Shaping a minibinder for a Phnomibacter nucleotidyltransferase

How can a small protein cover an oily patch that lies beside a string of negative charges? This site on a Phnomibacter nucleotidyltransferase poses that problem: a helix displays phenylalanines and leucines, which tend to shed water, while nearby strands and loops carry aspartates, which are costly to bury without a polar partner.

The target sequence is: MHPIIDNNKKAIIELCKQHGIASLCVFGSVLRNDFGPESDVDFLVSYVPDQSQLEKFDAFLSLKNNLEHLLKRDVDLLDAESIDNKYLRFFINQEKQLLYGEA

The starting binder, a helical protein of 90 residues, is: RSRREKIRAAARELRQEARKVLALFEAAESEEEAEALFEDLISKRDAYLLAQALRHERVRSAEEAKRLIRRILSMSEEEAERLVEELASQ

Folding the sequences together gives this model.
């Protein structure tokens, strides 16, 4: 896995524990040879059950900002339950790598 | 953080997302490019709150998305907070 993830894995996991995250995966260019200095880091996120929508909004904002600060990169967070495009869901599920929780 | 502070922060983020996305729509050089942008929005990259608003309003096209985005940007702070409260109740 790219050093940007491997070197920060403990901190990423700690952020997940602090934000009501059930699982976190990486996908996209960070797992491929085309990841460069300007590339975003893509995460697929699931939230623990029984959170209100407002709690999920707050967790999204805080997690995204903290990951961007940690990684010095723009971060995309995709909510696994909000993806309506079945082709996108299929392609992410084929390439994703689990960092925290269970898929 | 209090419930009111969470709503205020989400409303600010929604407006930031709207501003960023409107700039992308205004840079689009064709209707095809604008519709591709709209399809990317529904995959919810850096526009999570805006995507929730688009679903809430049942937006189905780039033109409808642009109208909602302009409406969001014209809202007062209190109006944007009220929209977030509606989104949070879904």
């Amino acid at each position: 896995m790219h050093p940007i993830i491997d070197n920060n894995k403990k901190a990423i996991i700690e952020l997940c524990k602090q934000h009501g995250i059930a699982s976190l995966c990486v996908f996209g260019s960070v797992l491929r040879n085309d990841f460069g200095p300007e590339s975003d880091v893509d995460f697929l996120v699931s939230y623990v059950p029984d959170q209100s929508q407002l709690e999920k909004f707050d967790a999204f904002l805080s997690l995204k900002n903290n990951l961007e600060h940690l990684l010095k990169r723009d971060v995309d967070l995709l909510d696994a339950e909000s993806i309506d495009n079945k082709y996108l869901r299929f392609f992410i599920n084929q390439e994703k790598q689990l960092l925290y929780g269970e898929a | 953080r209090s419930r009111r502070e969470k709503i205020r922060a989400a409303a600010r983020e929604l407006r930031q997302e709207a501003r960023k996305v409107l700039a992308l729509f205004e840079a689009a050089e064709s209707e095809e490019e604008a519709e591709a942008l709209f399809e990317d929005l529904i995959s919810k990259r850096d526009a999570y709150l805006l995507a929730q608003a688009l679903r809430h309003e049942r937006v189905r096209s780039a033109e409808e998305a642009k109208r909602l985005i302009r409406r969001i940007l014209s809202m007062s702070e209190e109006e944007a907070e009220r929209l977030v409260e509606e989104l949070a109740s879904q």

Every structure and every verdict on binding here comes from computation, not experiment. A script chooses the substitutions, always in the binder, and each candidate is built on and compared with the best design so far.

Q: In the binder's first helix, Glu13 rests against target Leu61. What does p.Glu13Leu do?

A: Predicted affinity is essentially unchanged, so the starting design stays. Leu13 touches both Phe60 and Leu61 of the target, and binder Ala10 and Gln52 pick up contacts too. Leucine looks a natural match for those nonpolar neighbours, but the added contacts bring no clear benefit.

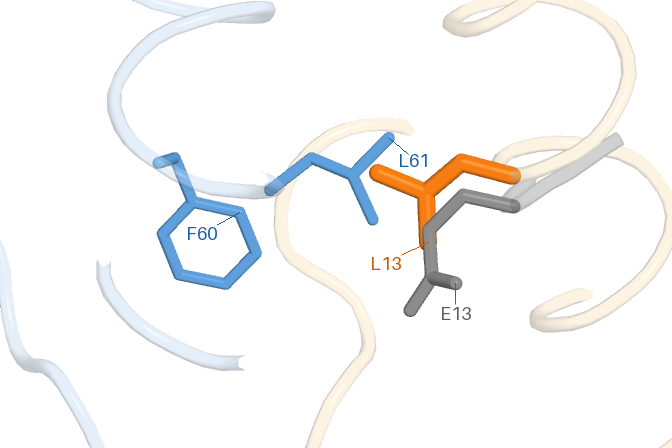
The p.Glu13Leu site, with the old side chain in gray, the new one in orange, and target Phe60 and Leu61 in blue. Each close-up shows one of several predicted models, with close polar atoms joined by dashes; the text counts only contacts that most of the models share.

Q: Binder Gln52, in the third helix, lies against target Phe57. How does p.Gln52His fare?

A: It comes out ahead in the prediction and becomes the best design so far. His52 keeps the contact with target Phe57, and binder Tyr48 now reaches target Asp79. A flat imidazole ring may sit against phenylalanine better than a flexible amide does.

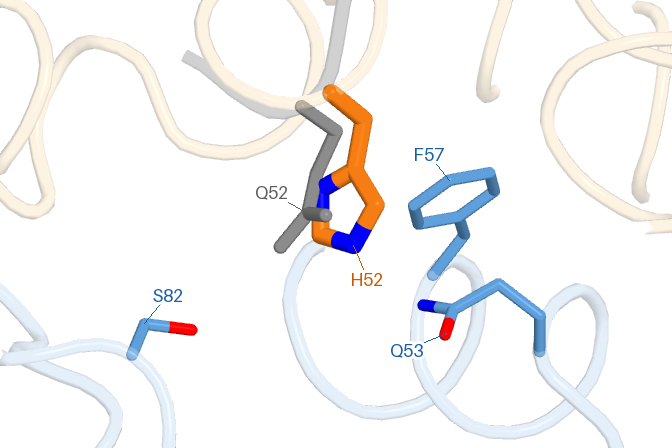
The p.Gln52His substitution beside target Gln53, Phe57 and Ser82.

Q: Arg3 of the binder's first helix only grazes target Leu54. What follows from reversing its charge with p.Arg3Glu?

A: The prediction hardly moves, and the substitution is not kept. Glu3 leans on the same leucine, which suggests that charge matters little at this spot.

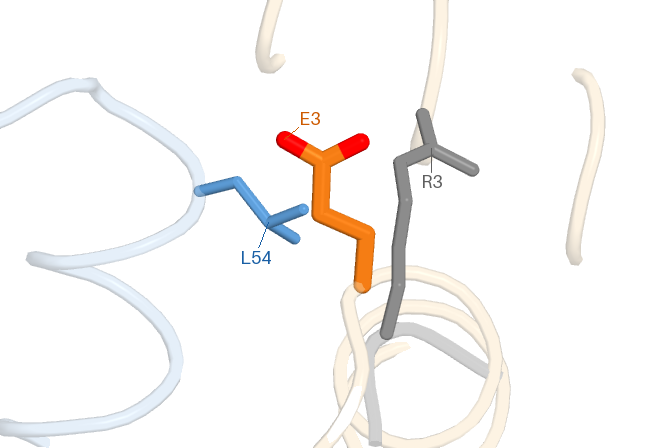
The p.Arg3Glu substitution next to target Leu54.

Q: In the binder's second helix, Ile42 has no lasting partner and Ser43 brushes target Leu78; in the third, Leu49 sits on target Phe57 and Phe60. What about p.Ile42Arg/p.Ser43Gly/p.Leu49Tyr?

A: Predicted affinity increases, and all three are carried forward. Arg42 forms a salt bridge with target Asp84, while Gly43 lightly meets target Leu78 and Ser82. Tyr49 still covers both phenylalanines and adds a hydrogen bond to the backbone of target Phe57. Binder Ala10 and Val84 also close on that residue, though Tyr48 loses a hydrogen bond to target Asp79. The new polar links plausibly help, but the credit cannot be divided.

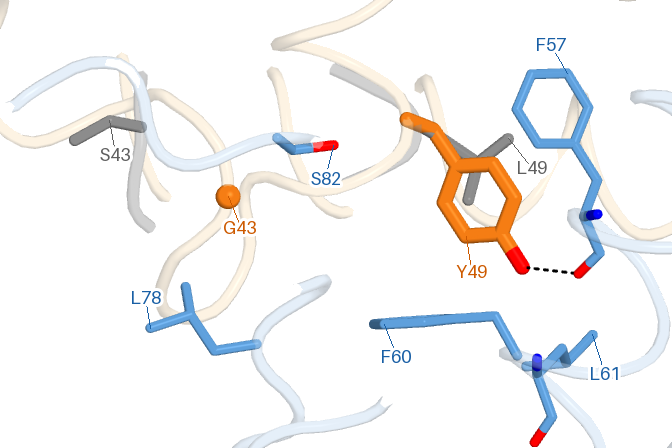
The p.Leu49Tyr/p.Ser43Gly sites with target Phe57, Phe60, Leu61, Leu78 and Ser82.

Q: The binder's loop residues Arg1 and Arg45 pair with target Asp58 and Asp76, respectively, and Tyr49 lies on target Phe57 and Phe60. What comes of p.Arg1Met/p.Arg45Leu/p.Tyr49Trp?

A: The candidate comes out far behind in the prediction. Both salt bridges vanish, and the binder shifts, placing Trp49 against target Gln53, Leu54 and Phe57 without the tyrosine's backbone hydrogen bond. New salt bridges from binder Lys6 and Lys44 apparently fail to compensate.

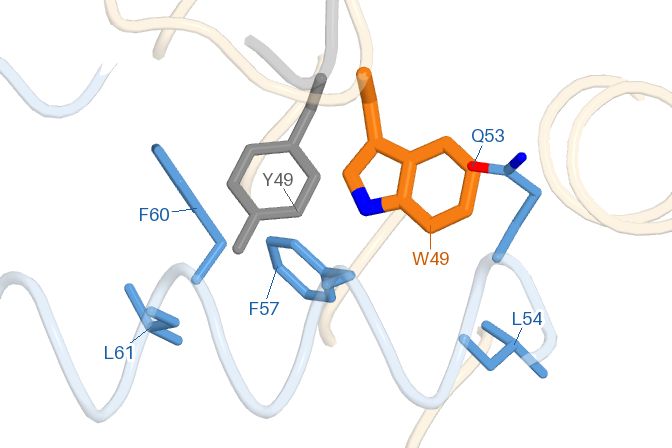
The p.Tyr49Trp site among target Gln53, Leu54, Phe57, Phe60 and Leu61.

Q: Binder Arg1 pairs with target Asp58, while Arg55, in the third helix, skims target Ser82 and Asp84. What is the effect of p.Arg1Gln/p.Arg55Tyr?

A: Predicted affinity decreases sharply, and the binder cannot be placed reliably. Removing two positive charges that face an acidic surface is a possible cause, though neither is tested alone.

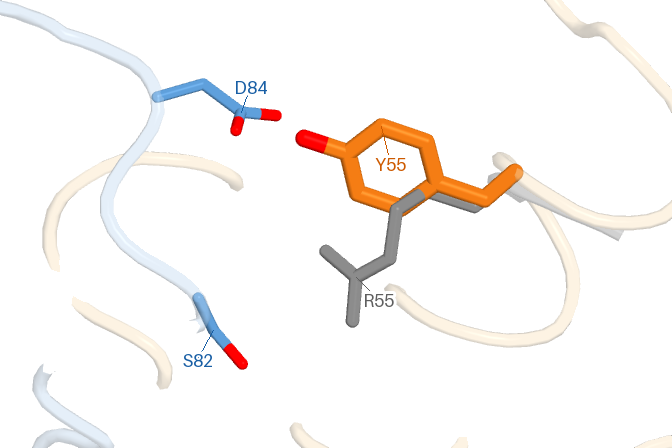
The p.Arg55Tyr site, overlaid on the earlier design's pose, near target Ser82 and Asp84.

Q: In the binder's first helix, Arg3 contacts target Leu54 and Ala9 just reaches target Leu61; in the third, Tyr48 spans target Phe57, Phe60 and Asp79. How does p.Arg3Asn/p.Ala9Arg/p.Tyr48Ala compare?

A: It falls far behind in the prediction, with no trustworthy arrangement of the complex. Since position 3 tolerates glutamate, suspicion rests more on the lost tyrosine ring, although arginine near a leucine could also contribute.

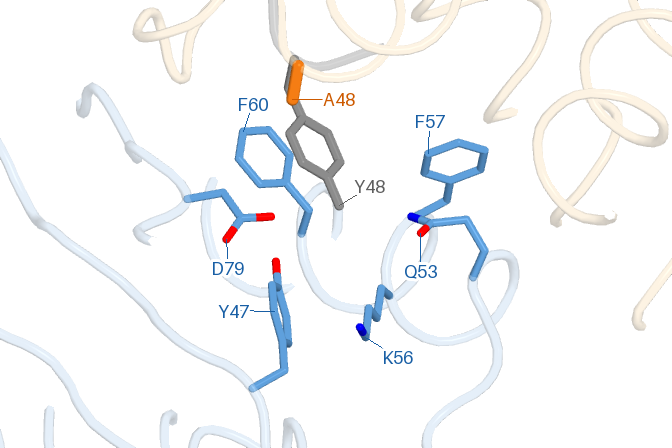
The p.Tyr48Ala site, laid onto the earlier design's pose, with target Phe57, Phe60, Asp79 and their neighbours.

Q: Binder Ala9 grazes target Leu61. In the fifth helix, Val84 and Ala88 touch target Phe57, and Ala88 also meets target Leu54. What happens with p.Ala9Thr/p.Val84Ile/p.Ala88Met?

A: A large decrease in predicted affinity follows, and the binder's position becomes uncertain. All three side chains grow, so crowding, perhaps around target Phe57, is a reasonable guess.

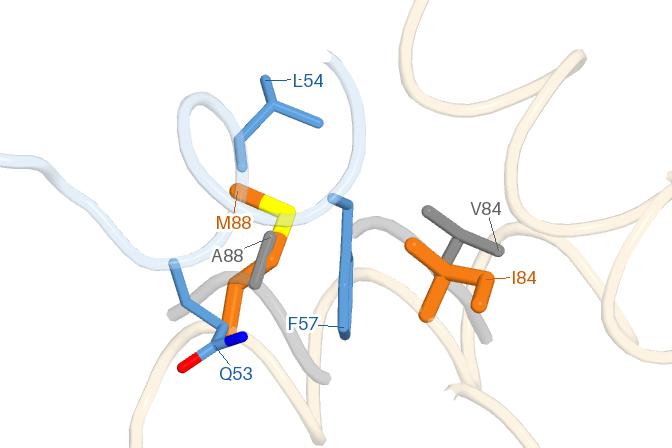
The p.Ala88Met/p.Val84Ile sites beside target Gln53, Leu54 and Phe57.

Q: Lys6, in the binder's first helix, lies along target Leu54 and Asp58, and Ala88 meets target Leu54 and Phe57. Where does p.Lys6Leu/p.Ala88Leu land?

A: Far behind in the prediction, without a dependable binding mode. Leucine cannot complement an aspartate as lysine can, and position 88 may lack room for a larger side chain.

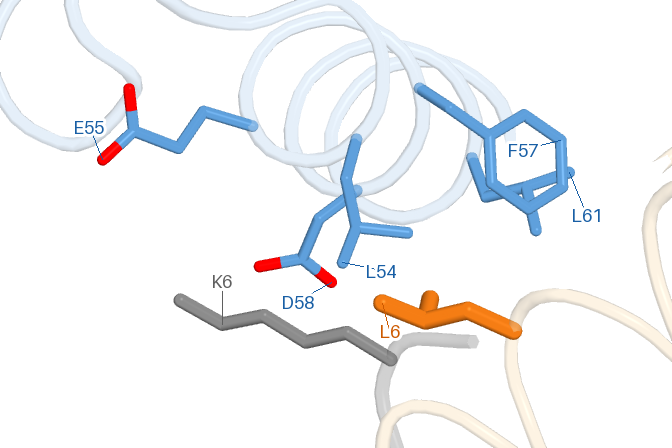
The p.Lys6Leu site with target Leu54, Glu55, Phe57, Asp58 and Leu61.

Q: Binder Ala10, in the first helix, touches target Phe57; Gly43 brushes target Leu78 and Ser82; and Tyr49 covers target Phe57 and Phe60. What does p.Ala10Glu/p.Gly43Thr/p.Tyr49Val bring?

A: Predicted affinity decreases steeply, and no convincing complex emerges. Valine lacks tyrosine's reach and hydroxyl, while Glu10 would put a carboxylate against a nonpolar ring. Either could be costly, as could the bulk of Thr43.

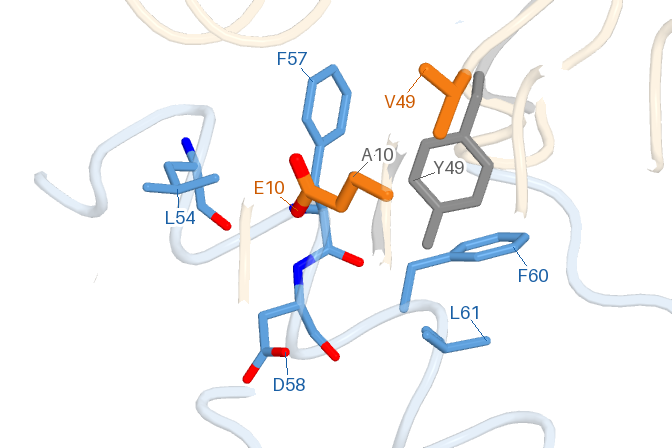
The p.Tyr49Val/p.Ala10Glu sites, superposed on the earlier design's pose, with target Leu54, Phe57, Asp58, Phe60 and Leu61.

Q: Binder Arg42 and Arg45 pair with target Asp84 and Asp76, and His52 lies on target Phe57 while hydrogen bonding to target Gln53. How does p.Arg42Lys/p.Arg45Glu/p.His52Gln do?

A: This candidate comes out far behind in the prediction, too uncertainly placed for its contacts to be read. Glu45 would face a like charge where arginine had a partner, and Gln52 undoes an earlier gain, so both probably contribute.

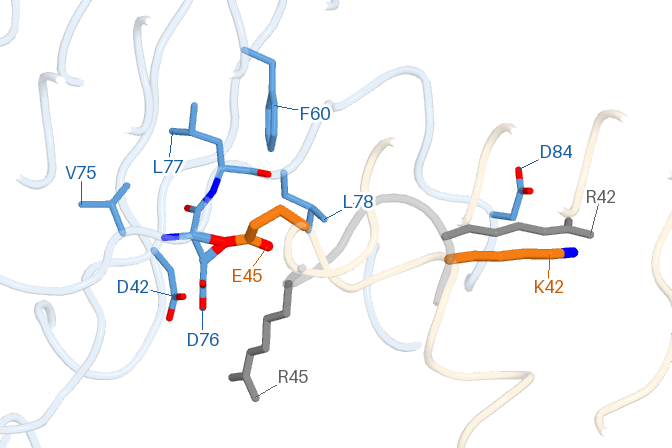
The p.Arg45Glu/p.Arg42Lys sites with target residues including Asp42, Asp76 and Asp84.

Q: Between the binder's salt-bridging Arg42 and Arg45, loop residue Lys44 lightly touches target Leu78 and Leu88. What results from p.Arg42Pro/p.Lys44Arg/p.Arg45Trp?

A: Predicted affinity decreases greatly. Pro42 and Arg44 find no stable partners, while Trp45 contacts and hydrogen bonds to target Asp76. That neutral interaction seems a poor exchange for the salt bridges, and proline may also disturb the second helix.

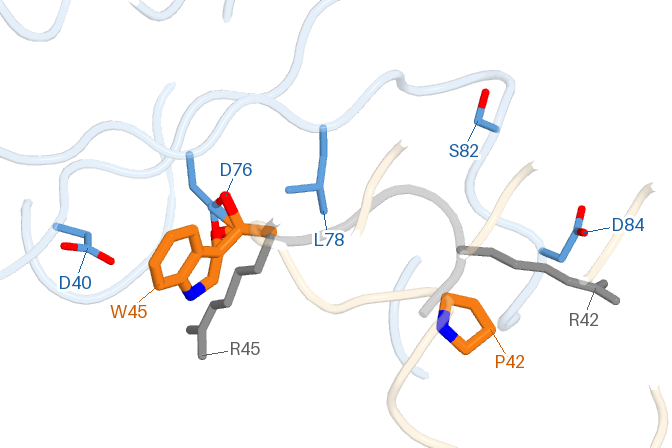
The p.Arg45Trp/p.Arg42Pro sites with target Asp40, Asp76, Leu78, Ser82 and Asp84.

Q: Binder Glu13 rests on target Leu61, and Leu87, in the fifth helix, on target Phe57. What about p.Glu13Arg/p.Leu87Phe?

A: The prediction puts it far behind. Both new residues keep the old partners, and binder Tyr48 even gains hydrogen bonds to target Gln53 and Asp79. However, binder Ala10 and Val84 lose touch with target Phe57, hinting that the added ring disrupts the fit around it.

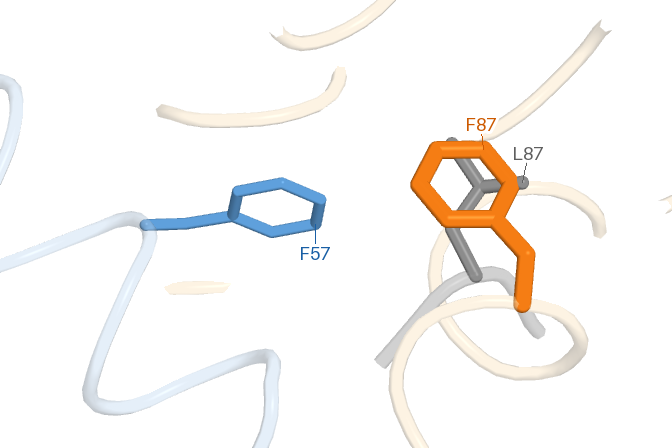
The p.Leu87Phe site against target Phe57.

Q: With binder Gly43 skimming target Leu78 and Ser82, and Leu87 against target Phe57, what does p.Gly43Met/p.Leu87Trp do?

A: Predicted affinity decreases. Met43 reaches target Asn85 and Leu88, but Trp87 leaves the phenylalanine and merely brushes target Gln53. Binder Arg42 and Tyr48 also lose their packing against target Asp84 and Asp79. The larger side chains appear to cost more than they add.

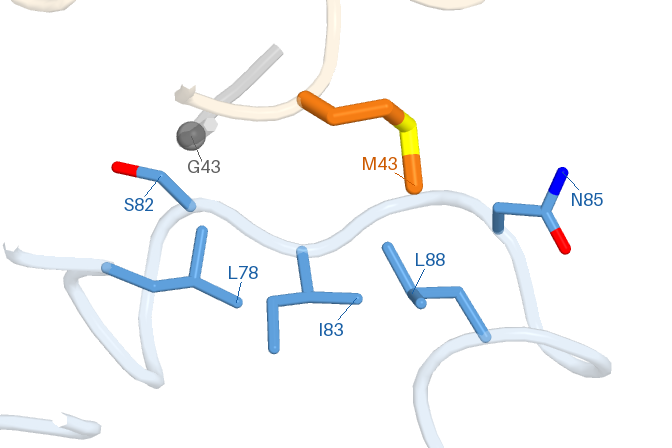
The p.Gly43Met site among target Leu78, Ser82, Ile83, Asn85 and Leu88.

Q: In the binder's first helix, Ile7 touches target Leu54 and Gln16 has no regular partner; Arg42 pairs with target Asp84. How does p.Ile7Val/p.Gln16Arg/p.Arg42Lys fare?

A: It comes out about level in the prediction and is not adopted. Val7 retains the leucine contact, and Arg16 stays unengaged. Lys42 lies against target Asp84 and Asn85, with a hydrogen bond between its backbone and the aspartate's in place of the salt bridge. That particular bridge therefore seems replaceable.

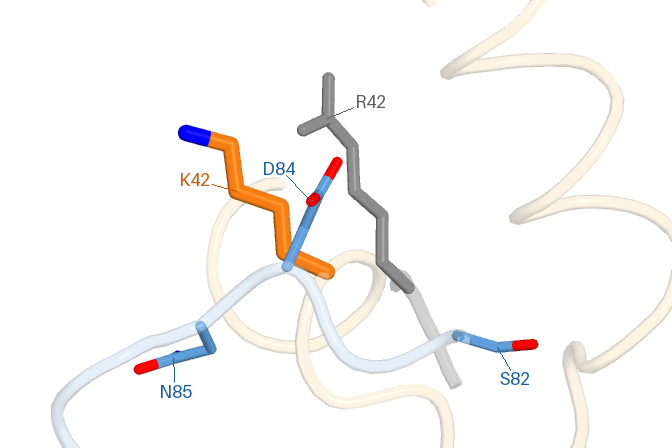
The p.Arg42Lys site beside target Ser82, Asp84 and Asn85.

Q: Binder Arg45 pairs with target Asp76, Tyr49 covers target Phe57 and Phe60, and Arg55 grazes target Ser82 and Asp84. What follows from p.Arg45Glu/p.Tyr49His/p.Arg55Lys?

A: Predicted affinity decreases by a wide margin, and the binder's placement is unresolved. Charge repulsion at position 45 is again a plausible cause, and histidine may be too short to reproduce the tyrosine's backbone hydrogen bond.

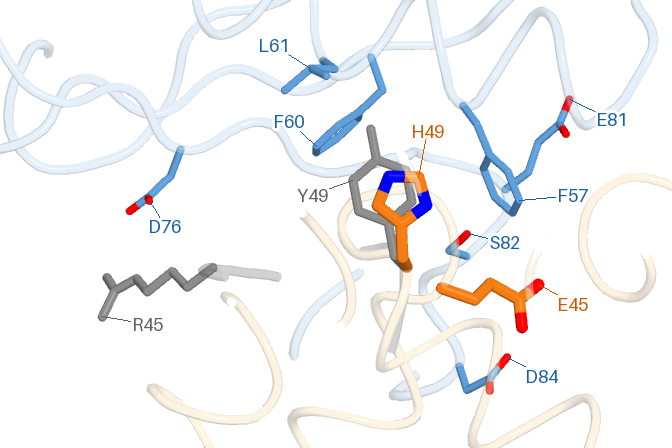
The p.Tyr49His/p.Arg45Glu sites, overlaid on the earlier design's pose, with target residues including Phe57, Phe60 and Asp76.

Q: Binder Gly43 sits near target Leu78 and Ser82, Tyr48 spans target Phe57, Phe60 and Asp79, and Val84 touches target Phe57. Where does p.Gly43Ala/p.Tyr48Gly/p.Val84Ile land?

A: It trails far behind in the prediction and yields no reliable complex. Gly48 removes a broad aromatic surface and may loosen the third helix. This echoes the Ala48 candidate, although Ile84 has also appeared in a large predicted loss.

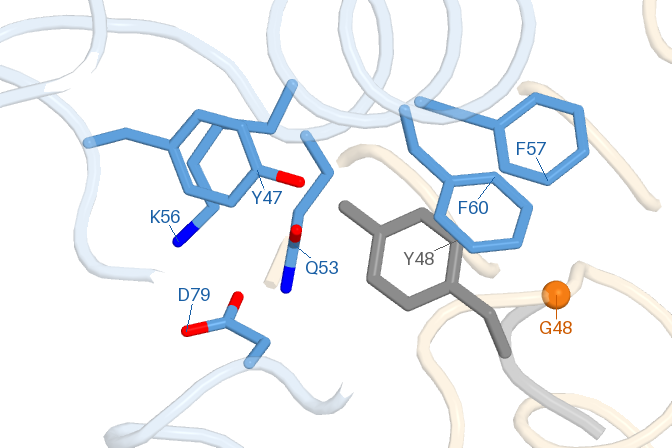
The p.Tyr48Gly site with target Phe57, Phe60, Asp79 and nearby residues.

Q: Binder Ala10 touches target Phe57, and Lys44 brushes target Leu78 and Leu88. What is the effect of p.Ala10Val/p.Lys44Gly?

A: Predicted affinity increases, making this the best design so far. Val10 offers target Phe57 a larger nonpolar side chain, while Gly44 just reaches target Asp76 and Leu78. Binder Arg45 trades packing on target Asp76 for target Leu88 but keeps its salt bridge, and binder Asp46 gains a backbone hydrogen bond to target Asp76. Against this, Asp46 approaches the like charge of target Asp40, and binder Val84 leaves the phenylalanine. A snugger fit at position 10, a more pliable loop, or both could explain the gain.

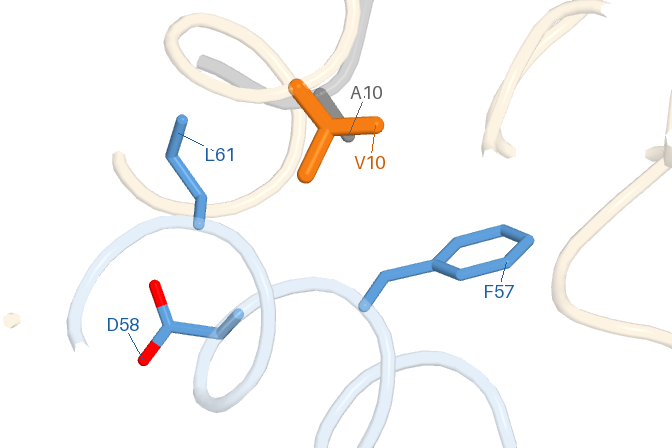
The p.Ala10Val site beside target Phe57, Asp58 and Leu61.

Q: Binder Ala9 grazes target Leu61, and Glu13 rests against it. How does p.Ala9Ile/p.Glu13Asp compare?

A: It comes out behind in the prediction and is dropped. Ile9 now presses on that leucine, but the shorter Asp13 scarcely reaches it, and binder Tyr49 loses a hydrogen bond to its backbone. These losses may outweigh the new packing, which includes binder Arg55 on target Ser82.

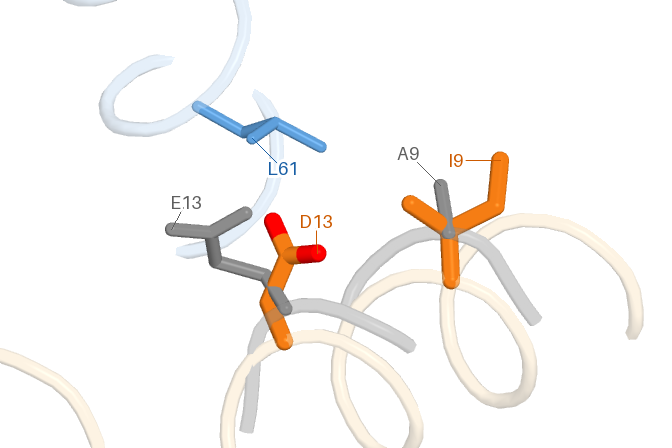
The p.Ala9Ile/p.Glu13Asp sites around target Leu61.

The overall best design carries p.Ala10Val/p.Ile42Arg/p.Ser43Gly/p.Lys44Gly/p.Leu49Tyr/p.Gln52His. It comes out far ahead of the start in the prediction, with a confidently modelled interface.

Its sequence is: RSRREKIRAVARELRQEARKVLALFEAAESEEEAEALFEDLRGGRDAYYLAHALRHERVRSAEEAKRLIRRILSMSEEEAERLVEELASQ

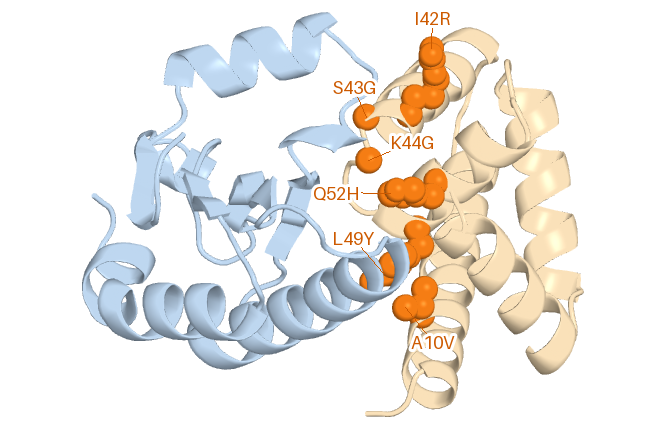
The whole final complex, with the target in pale blue, the binder in pale orange, and side chains that differ from the start as orange spheres.

The predictions favor a binder that closely surrounds target Phe57. Binder Tyr48 and Tyr49 cover it and target Phe60, with Tyr49 also hydrogen bonding to the target backbone, and His52, the only gain traced to a single substitution, adds another ring. Modest aliphatic side chains at binder positions 10, 87 and 88 complete the enclosure. For the acidic surroundings, the predictions favor positive partners: binder Arg45 for target Asp42 and Asp76, Arg1 for target Asp58, and arginine or lysine at position 42 near target Asp84, with glycines at binder positions 43 and 44.

They disfavor candidates that strip the ring from binder position 48, replace Arg45, exchange Tyr49 for tryptophan, valine or histidine, or enlarge positions 43, 84, 87 or 88. Each of these warnings is inferred from substitutions made in combination.